A binder for this site on the DUF7054 domain-containing protein faced a mixed chemical problem. The surface spanned strands, a helical stretch and loops, with greasy side chains interspersed among charged and polar groups, so covering the former risked stripping water from the latter. All structures and binding effects here were computed, and experiments would be needed to confirm them.

Target sequence: MGGTVSTPQTDKFPLDTTESNDSLLRPSKLLLNVSIENTLGAIQVLMLPEDTVGQLVKVALMTYDKEKRRPLLKDTDPNRYQLHYSPFTLESLKVSEKLKNLGSRNFFLCSKPSSI

Starting antibody Fv: VH: EVQLVESGGGLVQPGGSLRLSCAASGFTYSASLTNWVRQAPGKGLEWVGEIISTPYRDTTHYAESVKGRFTISRDDSKNSLYLQMNSLKTEDTAVYYCARIGFGTTPSGGPIYSFAPWGQGTTVTVSS VL: DIVMTQTPLSLSVTPGQPASISCKSSQSFDDSFDKFFLNWVLQKPGQSPQRLIYEISNRDSGVPDRFSGSGSGTDFTLKISRVEAEDVGVYYCMQMIDGTTFGQGTKLEIK

Predicted starting complex, target first:
């Protein structure tokens, strides 16, 4: 498969690492939405395909603060957070993963589980 | 609402330099995409470059025809963008516009897209 | 680079009649992710460009409902259901997904 789509159900999938496809779109910028746990409304951010999940976390937190959103976050340290595709996915995305390799433009930001 | 005013155009010889300005007012969004677009006499619209502005950083991209000669920069204190044009060629003769989209969200979290009206442009003439 | 190809390049229309302008991209657009970046722009004689349509089919503020945009994949269309004298000008399709590319423009005139 070498394509992409709009539906409530994401039928396309697999990570496609193949680079040469004349019909495959290669965006130079991404418009993303990040919902933060225990807050209202998503944060809208512009990112680059080569940016990482870690950079997206930083930008989402900075945007939340810049827009003077409420409630205030208890912690603004990006290292205290993790990113998921949705509130219902168990596994967080790897901090080093590039955004171009992800299959979504919508994400969920939450606190890391407490560790001993 | 955002308003854009371009300025800094003029007559210049080939190989010369000019700096164009895009002054914005009413800016309210944390992220924006601003394009420089030009129109040669009697021709269509041609993209020159973009600046993607976020609270984290600015990123620029350029059309191949101007890469290495033109530079976009931002001055937050004046709410302005600049297009520095070096090594100008007769082919750069055009009216130059800046066009901006602001990206934000409503209080309920829905997207807002703020499309600034295009300004009147500023004319650059490159002639011996 | 994404190339946007418009047809026709010139269109002469009797007032009250419909008009249709085609825009084809060299690469397919993903409707679910990137449709925001496909726009239509009008430049009336002697004026600066103005946005008509964003996200393929959404009219910008103040744009009359006789204008409609549609399409998916590589094929996009701007329609004017009943052309009026004020609609004269040059219409451009525009992608902003990878840099920005305009179509060649379609000049609409009243016959």
């Amino acid at each position: 498969m070498g394509g992409t789509v709009s539906t409530p159900q994401t039928d396309k999938f697999p990570l496609d690492t193949t680079e040469s496809n004349d019909s495959l779109l290669r965006p130079s910028k991404l418009l993303l939405n990040v919902s933060i746990e225990n807050t209202l409304g998503a944060i809208q951010v512009l990112m680059l395909p080569e940016d990482t999940v870690g950079q997206l976390v930083k930008v989402a937190l900075m945007t939340y603060d810049k827009e003077k959103r409420r409630p205030l976050l208890k912690d603004t340290d990006p290292n205290r957070y993790q990113l998921h595709y949705s509130p219902f996915t168990l596994e967080s995305l790897k901090v080093s993963e590039k955004l171009k390799n992800l299959g979504s433009r919508n994400f969920f930001l939450c606190s890391k589980p407490s560790s001993i | 609402e955002v308003q854009l005013v371009e300025s800094g155009g003029g007559l210049v010889q080939p190989g010369g330099s000019l700096r164009l300005s895009c002054a914005a007012s009413g800016f309210t969004y944390s992220a924006s995409l601003t394009n420089w677009v030009r129109q040669a006499p009697g021709k269509g619209l041609e993209w020159v470059g973009e600046i993607i502005s976020t609270p984290y950083r600015d990123t620029t991209h350029y059309a191949e025809s101007v890469k290495g000669r033109f530079t976009i920069s931002r001055d937050d204190s004046k709410n302005s963008l600049y297009l520095q044009m070096n090594s100008l060629k007769t082919e750069d003769t055009a009216v130059y516009y800046c066009a901006r989209i602001g990206f934000g969200t409503t209080p309920s979290g829905g997207p807002i897209y703020s499309f600034a009206p295009w300004g009147q442009g500023t004319t650059v003439t490159v002639s011996s | 680079d994404i190339v946007m190809t418009q047809t026709p390049l010139s269109l002469s229309v009797t007032p009250g009649q419909p008009a249709s302008i085609s825009c084809k991209s060299s690469q397919s657009f993903d409707d679910s992710f990137d449709k925001f970046f496909l726009n239509w722009v009008l430049q009336k004689p002697g004026q600066s460009p103005q946005r008509l349509i964003y996200e393929i089919s959404n009219r910008d503020s103040g744009v009359p409902d006789r204008f409609s945009g549609s399409g998916s994949g590589t094929d996009f269309t701007l329609k004017i259901s009943r052309v009026e004298a004020e609609d004269v000008g040059v219409y451009y399709c525009m992608q902003m997904i990878d840099g920005t590319t305009f179509g060649q423009g379609t000049k609409l005139e009243i016959k």

Numbering is sequential along each chain and follows no antibody scheme. Binder residues are marked heavy or light, and unmarked residues belong to the target. Each variant was made from the running best and compared with it.

## Variant 1: heavy F103Y

With heavy F103Y, in CDR-H3, computed binding went down, and the start remained the running best. Tyrosine lay against the target's strand residues L31 and L46 just as phenylalanine had, so no lost contact explained the drop. Its hydroxyl may have been costly to bury beside those leucines.

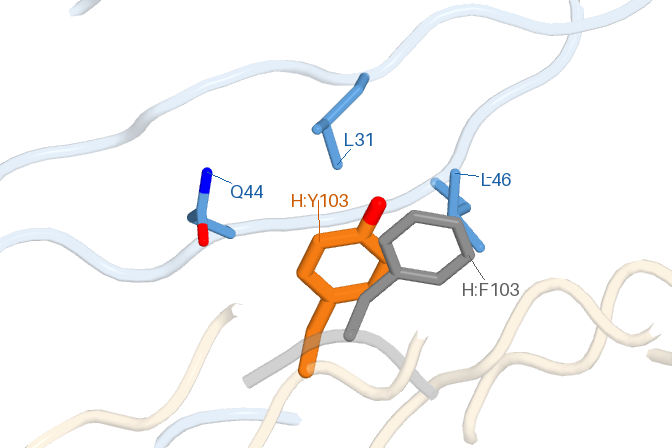
Heavy F103Y near L31, Q44 and L46, with the old side chain gray, the new one orange and target residues blue. The close-ups each come from a single predicted structure, whose polar contacts are dashed; a bond that most other predictions lack is treated as absent in the text.

## Variant 2: heavy R57P

Heavy R57P, in CDR-H2, lowered computed binding and was dropped. Arginine had rested on L48 and formed a salt bridge with D51, both in a target loop. Proline held no lasting contact, probably because its short ring had neither the reach nor a hydrogen-bond donor for the carboxylate.

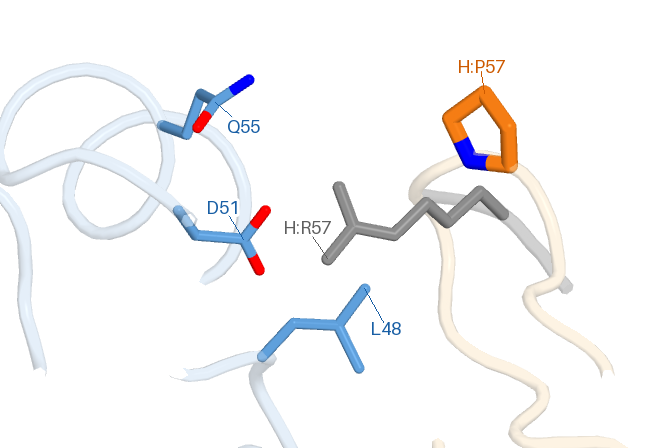
Heavy R57P with target residues L48, D51 and Q55.

## Variant 3: heavy R57V

Computed binding went down with heavy R57V, so arginine stayed. Valine engaged neither L48 nor D51, and heavy T54 came away from L46. Light S28 gained a backbone hydrogen bond with L25 and light F29 settled against that leucine, but these apparently could not compensate.

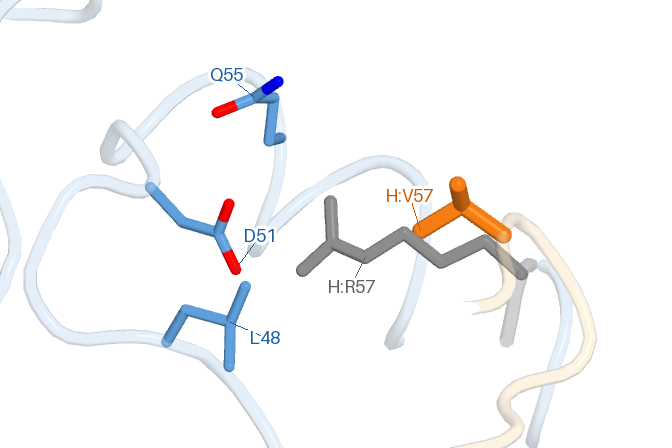
Heavy R57V beside the target's L48, D51 and Q55.

## Variant 4: heavy A31N

Heavy A31N, in CDR-H1, raised computed binding and became the running best. Alanine had made no stable contact, whereas asparagine lay against L46 and hydrogen-bonded to its backbone. An amide can both donate and accept hydrogen bonds, which likely suited it to the exposed main chain of a strand.

The surroundings adjusted too. Heavy L33 now met L46, heavy I52 met L48 and heavy P55 met V59, while heavy T54 eased off L46, heavy R57 left L48 and light G99 lost its hydrogen bond to S28.

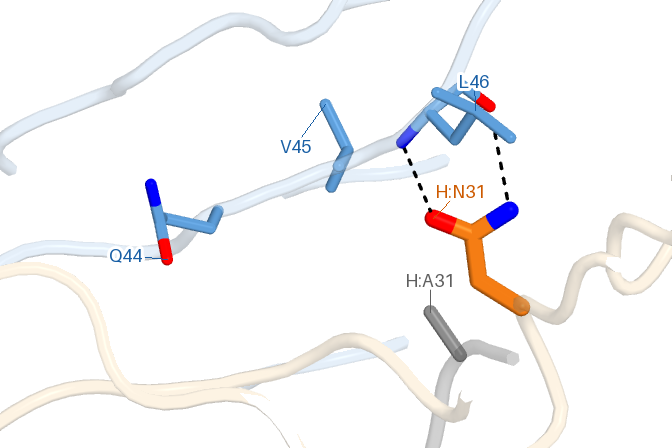
Heavy A31N alongside target residues Q44, V45 and L46.

## Variant 5: light I97E

Light I97E, in CDR-L3, sent computed binding down and was not kept. Glutamate preserved the contact with P27 and the main-chain pairing with S28, but lost isoleucine's contact with L25 and a further hydrogen bond to S28. Although heavy E50 and light G99 picked up bonds to S28, a carboxylate was probably a poor substitute for hydrocarbon beside L25.

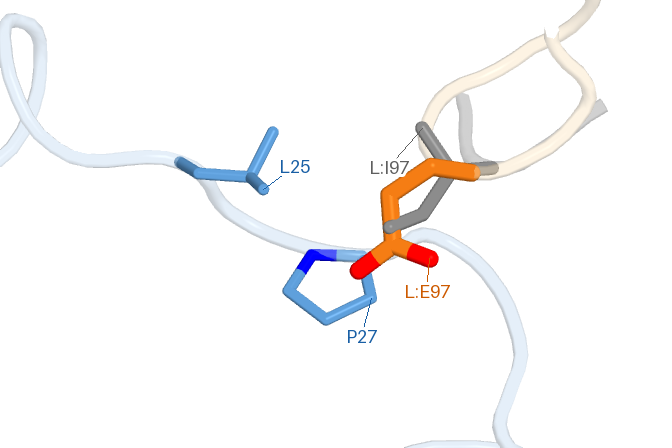
Light I97E with the target's L25 and P27.

## Variant 6: heavy N31S

After heavy N31S, computed binding fell, and asparagine was retained. Serine only grazed Q44, giving up both the packing and the backbone hydrogen bond at L46. The neighboring hydrophobic contacts that had arrived with asparagine also vanished, though heavy S30 engaged K66 and E67 and heavy P55 reached K66. Polarity alone seemed insufficient without the amide's length.

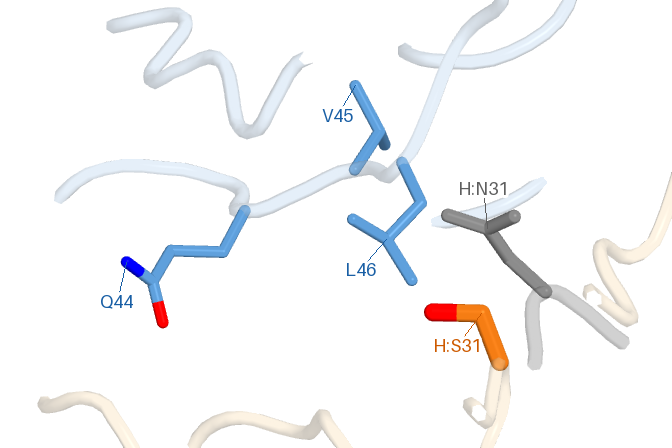
Heavy N31S near Q44, V45 and L46 of the target.

## Variant 7: heavy T54N

Computed binding went up with heavy T54N, in CDR-H2, and this change joined heavy A31N in the running best. Threonine had merely brushed L46 and V59. Asparagine hydrogen-bonded to the L46 backbone and sat against V59 on the helix, again suggesting that this strand favored an amide partner.

Elsewhere, heavy N31 traded its packing on L46 for a hydrogen bond to T63, heavy S30 met K66 and light F37 met L31. Heavy P55 left V59, and heavy G104 lost its backbone pairing with Q44.

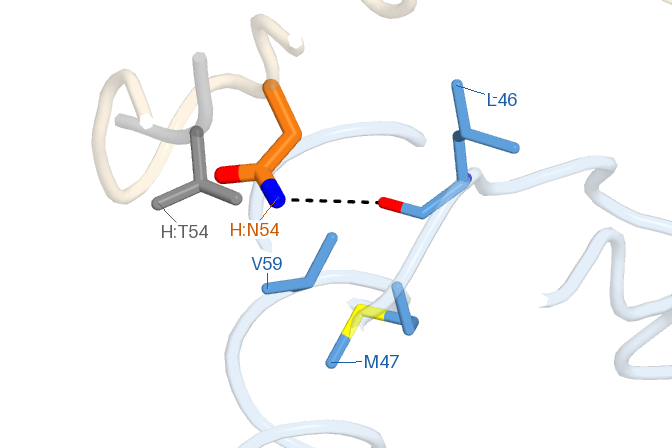
Heavy T54N among target residues L46, M47 and V59.

## Variant 8: heavy F103N

Heavy F103N drove computed binding sharply down and was discarded. The phenyl ring had covered L31, Q44 and L46, while asparagine found no consistent partner. The binder shifted on the target, light F37 lost L31, and light G99 lost its bond to S28. Together with the tyrosine result, this suggested that the patch preferred a large, wholly nonpolar group.

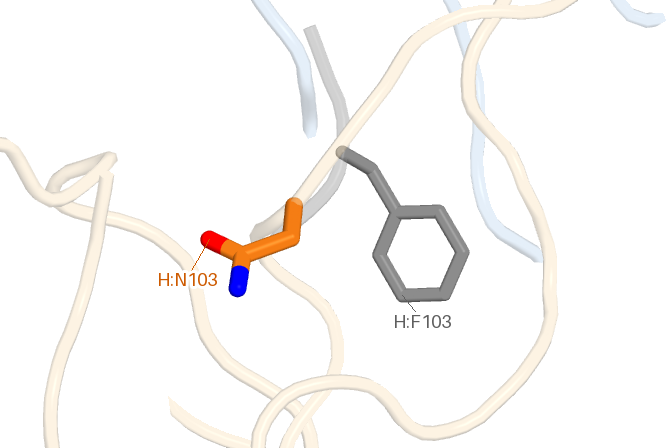
Heavy F103N, with the old binder overlaid on the new pose and no target residue near enough to draw.

## Variant 9: heavy S30G

With heavy S30G, in CDR-H1, computed binding declined, leaving the running best as it was. Serine had leaned on K66 and hydrogen-bonded to E67, but glycine only skimmed this part of the helix. Losing the hydroxyl plausibly outweighed a new bond from heavy N31 to the Q44 backbone and new packing of heavy T105 against R69.

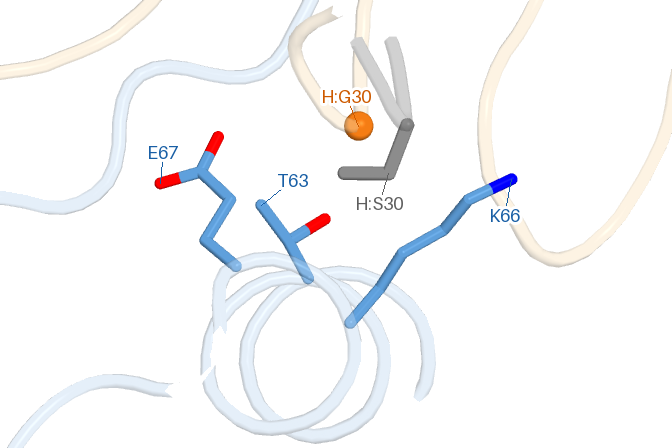
Heavy S30G next to the target's T63, K66 and E67.

## Variant 10: heavy N54L

Heavy N54L brought computed binding down steeply, so asparagine stayed. Leucine is similar in size, but its side chain could not hydrogen-bond to the L46 backbone, and it made only glancing contact with L46, M47, D51 and V59. Heavy N31 also lost V45 and T63 while regaining packing on L46, and heavy T105 gained a bond to E67. Despite its greasy neighbors, this position appeared to need a well-placed polar group.

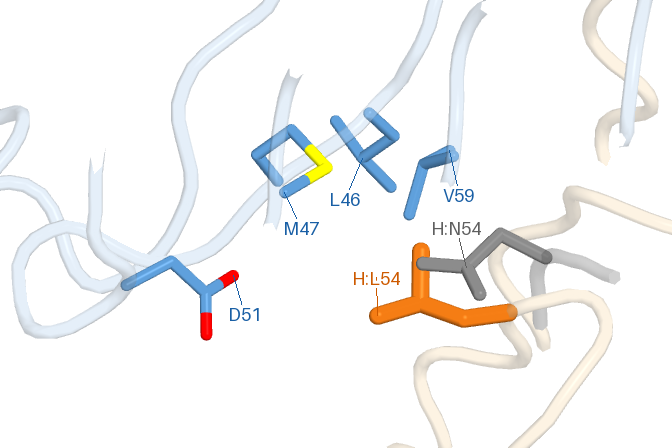
Heavy N54L with target residues L46, M47, D51 and V59.

## Variant 11: light D98S

Computed binding held about level with light D98S, in CDR-L3, and the change was not carried forward. Serine, like aspartate, hardly engaged R26, S28 or K29. The binder's placement shifted and light I97 gained a backbone pairing with K29, without a clear net benefit.

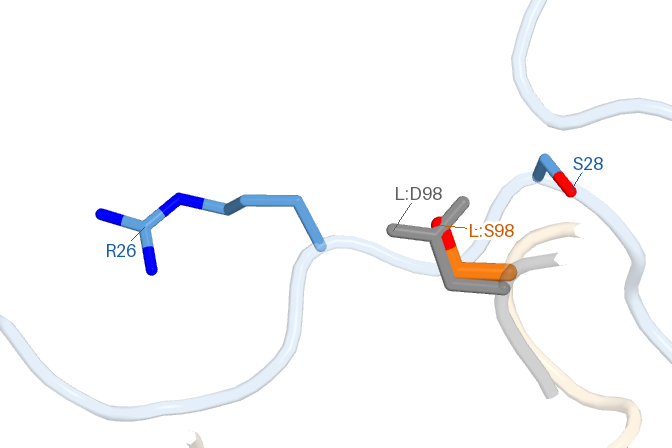
Light D98S beside R26 and S28 of the target.

## Variant 12: heavy L33Q

Heavy L33Q, in CDR-H1, left computed binding essentially unchanged, and leucine was kept. Either side chain lay against K29, perhaps because glutamine's methylenes could stand in for leucine along the lysine. Light F36 lost its contact with L31, and light F37 and light G99 lost theirs with K29, at no evident cost.

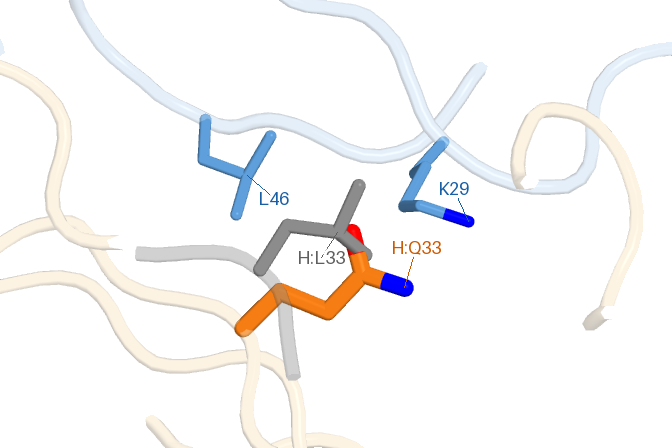
Heavy L33Q near the target's K29 and L46.

## Variant 13: heavy P55G

With heavy P55G, in CDR-H2, computed binding scarcely moved, and the running best stood. Proline had rested on the helix at M62, T63 and K66, whereas glycine just brushed M62. Light Q27 gained a contact with S23. The contacts did not explain the tolerance, though proline's packing may simply have contributed little.

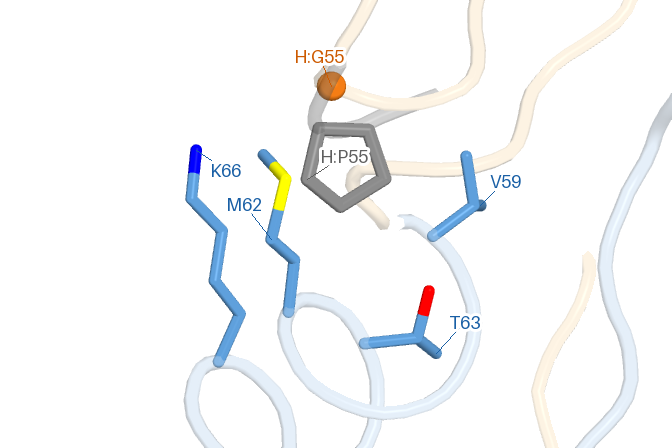
Heavy P55G alongside target residues V59, M62, T63 and K66.

## Variant 14: heavy R57P

Heavy R57P, now made in the design carrying heavy N31 and heavy N54, sent computed binding far down and was rejected. The D51 salt bridge disappeared with nothing in its place, and heavy N31 lost its hydrogen bond to T63. Proline's rigid backbone may also have disturbed the nearby polar network, which could account for the larger penalty here.

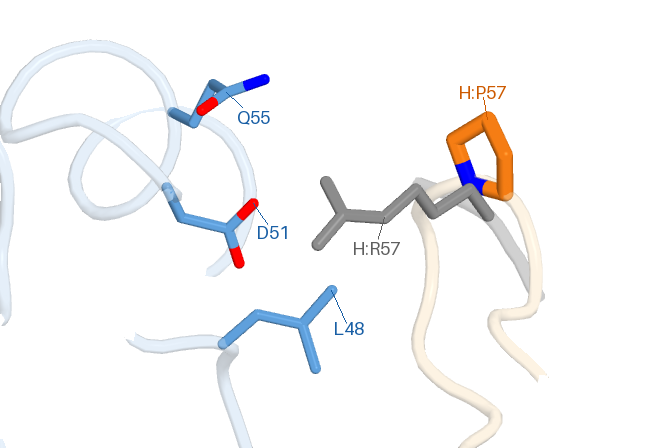
Heavy R57P near L48, D51 and Q55 of the target.

## Variant 15: heavy T105F

Computed binding stayed about the same with heavy T105F, in CDR-H3, so threonine remained. It had hydrogen-bonded to R69 and the A42 backbone while touching I43. Phenylalanine lay against those same residues without the hydrogen bonds, suggesting a roughly even trade of polar contacts for buried surface.

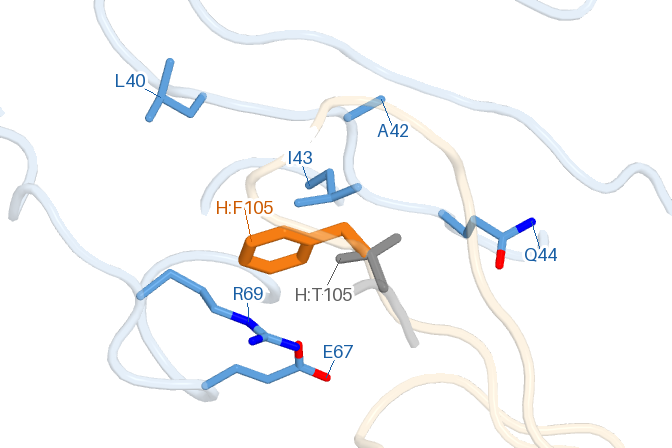
Heavy T105F among the target's L40, A42, I43, Q44, E67 and R69.

## Variant 16: heavy R57Y

Heavy R57Y kept computed binding roughly steady and was not adopted. In place of the salt bridge, tyrosine hydrogen-bonded to D51 and the L48 backbone and packed against both residues. Set beside proline and valine, this implied that reaching D51 with a donor mattered more than positive charge itself.

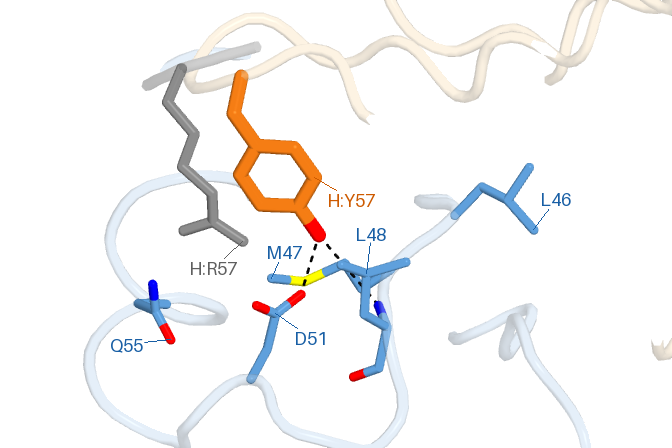
Heavy R57Y with target residues L46, M47, L48, D51 and Q55.

## Variant 17: light D98T

With light D98T, computed binding went up, giving a new running best. Threonine only skirted R26, S28 and K29, as aspartate had, and added a faint touch on L25, so the contacts offered no clear explanation. Since serine had made little difference, removing the charge was probably not enough. Threonine's methyl group or its effect on loop shape may have helped.

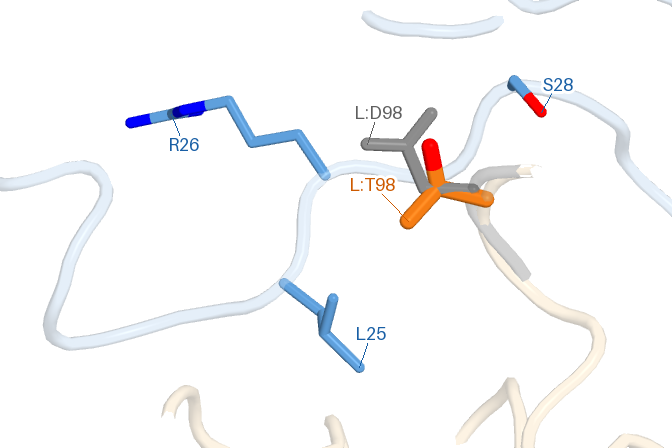
Light D98T beside the target's L25, R26 and S28.

## The final design and the target's preferences

The best design overall was variant 17, which combined heavy A31N, heavy T54N and light D98T. Its computed binding was far above that of the start, and its interface was predicted with confidence.

Final sequence: VH: EVQLVESGGGLVQPGGSLRLSCAASGFTYSNSLTNWVRQAPGKGLEWVGEIISNPYRDTTHYAESVKGRFTISRDDSKNSLYLQMNSLKTEDTAVYYCARIGFGTTPSGGPIYSFAPWGQGTTVTVSS VL: DIVMTQTPLSLSVTPGQPASISCKSSQSFDDSFDKFFLNWVLQKPGQSPQRLIYEISNRDSGVPDRFSGSGSGTDFTLKISRVEAEDVGVYYCMQMITGTTFGQGTKLEIK

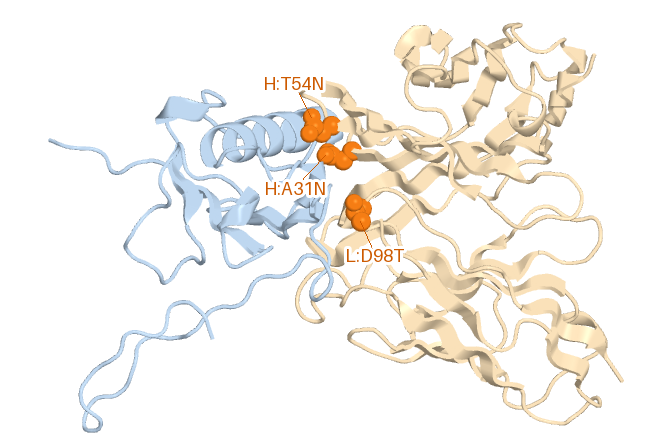
The whole final complex, with the target pale blue, the binder pale orange and side chains that differ from the start as orange spheres.

The predictions favored a binder that served both the backbone and the side chain of the target's L46. That meant asparagines at heavy 31 and heavy 54 to hydrogen-bond with its main chain, and phenylalanine at heavy 103 to cover it together with L31. Around this center, they favored a long donor such as arginine or tyrosine at heavy 57 for D51, serine at heavy 30 against the helix, isoleucine at light 97 against L25 and P27, and threonine at light 98.

Heavy 33, heavy 55 and heavy 105 each tolerated the one replacement tried. The salt bridges from heavy E50 to K29 and from light D34 to R105 appeared in both the starting and final models but were never tested. The changes to avoid, by these predictions, were adding polarity at heavy 103, putting an acid at light 97, stripping heavy 30 to glycine, shortening heavy 57 to valine or proline, and replacing either amide with a shorter or purely hydrophobic side chain.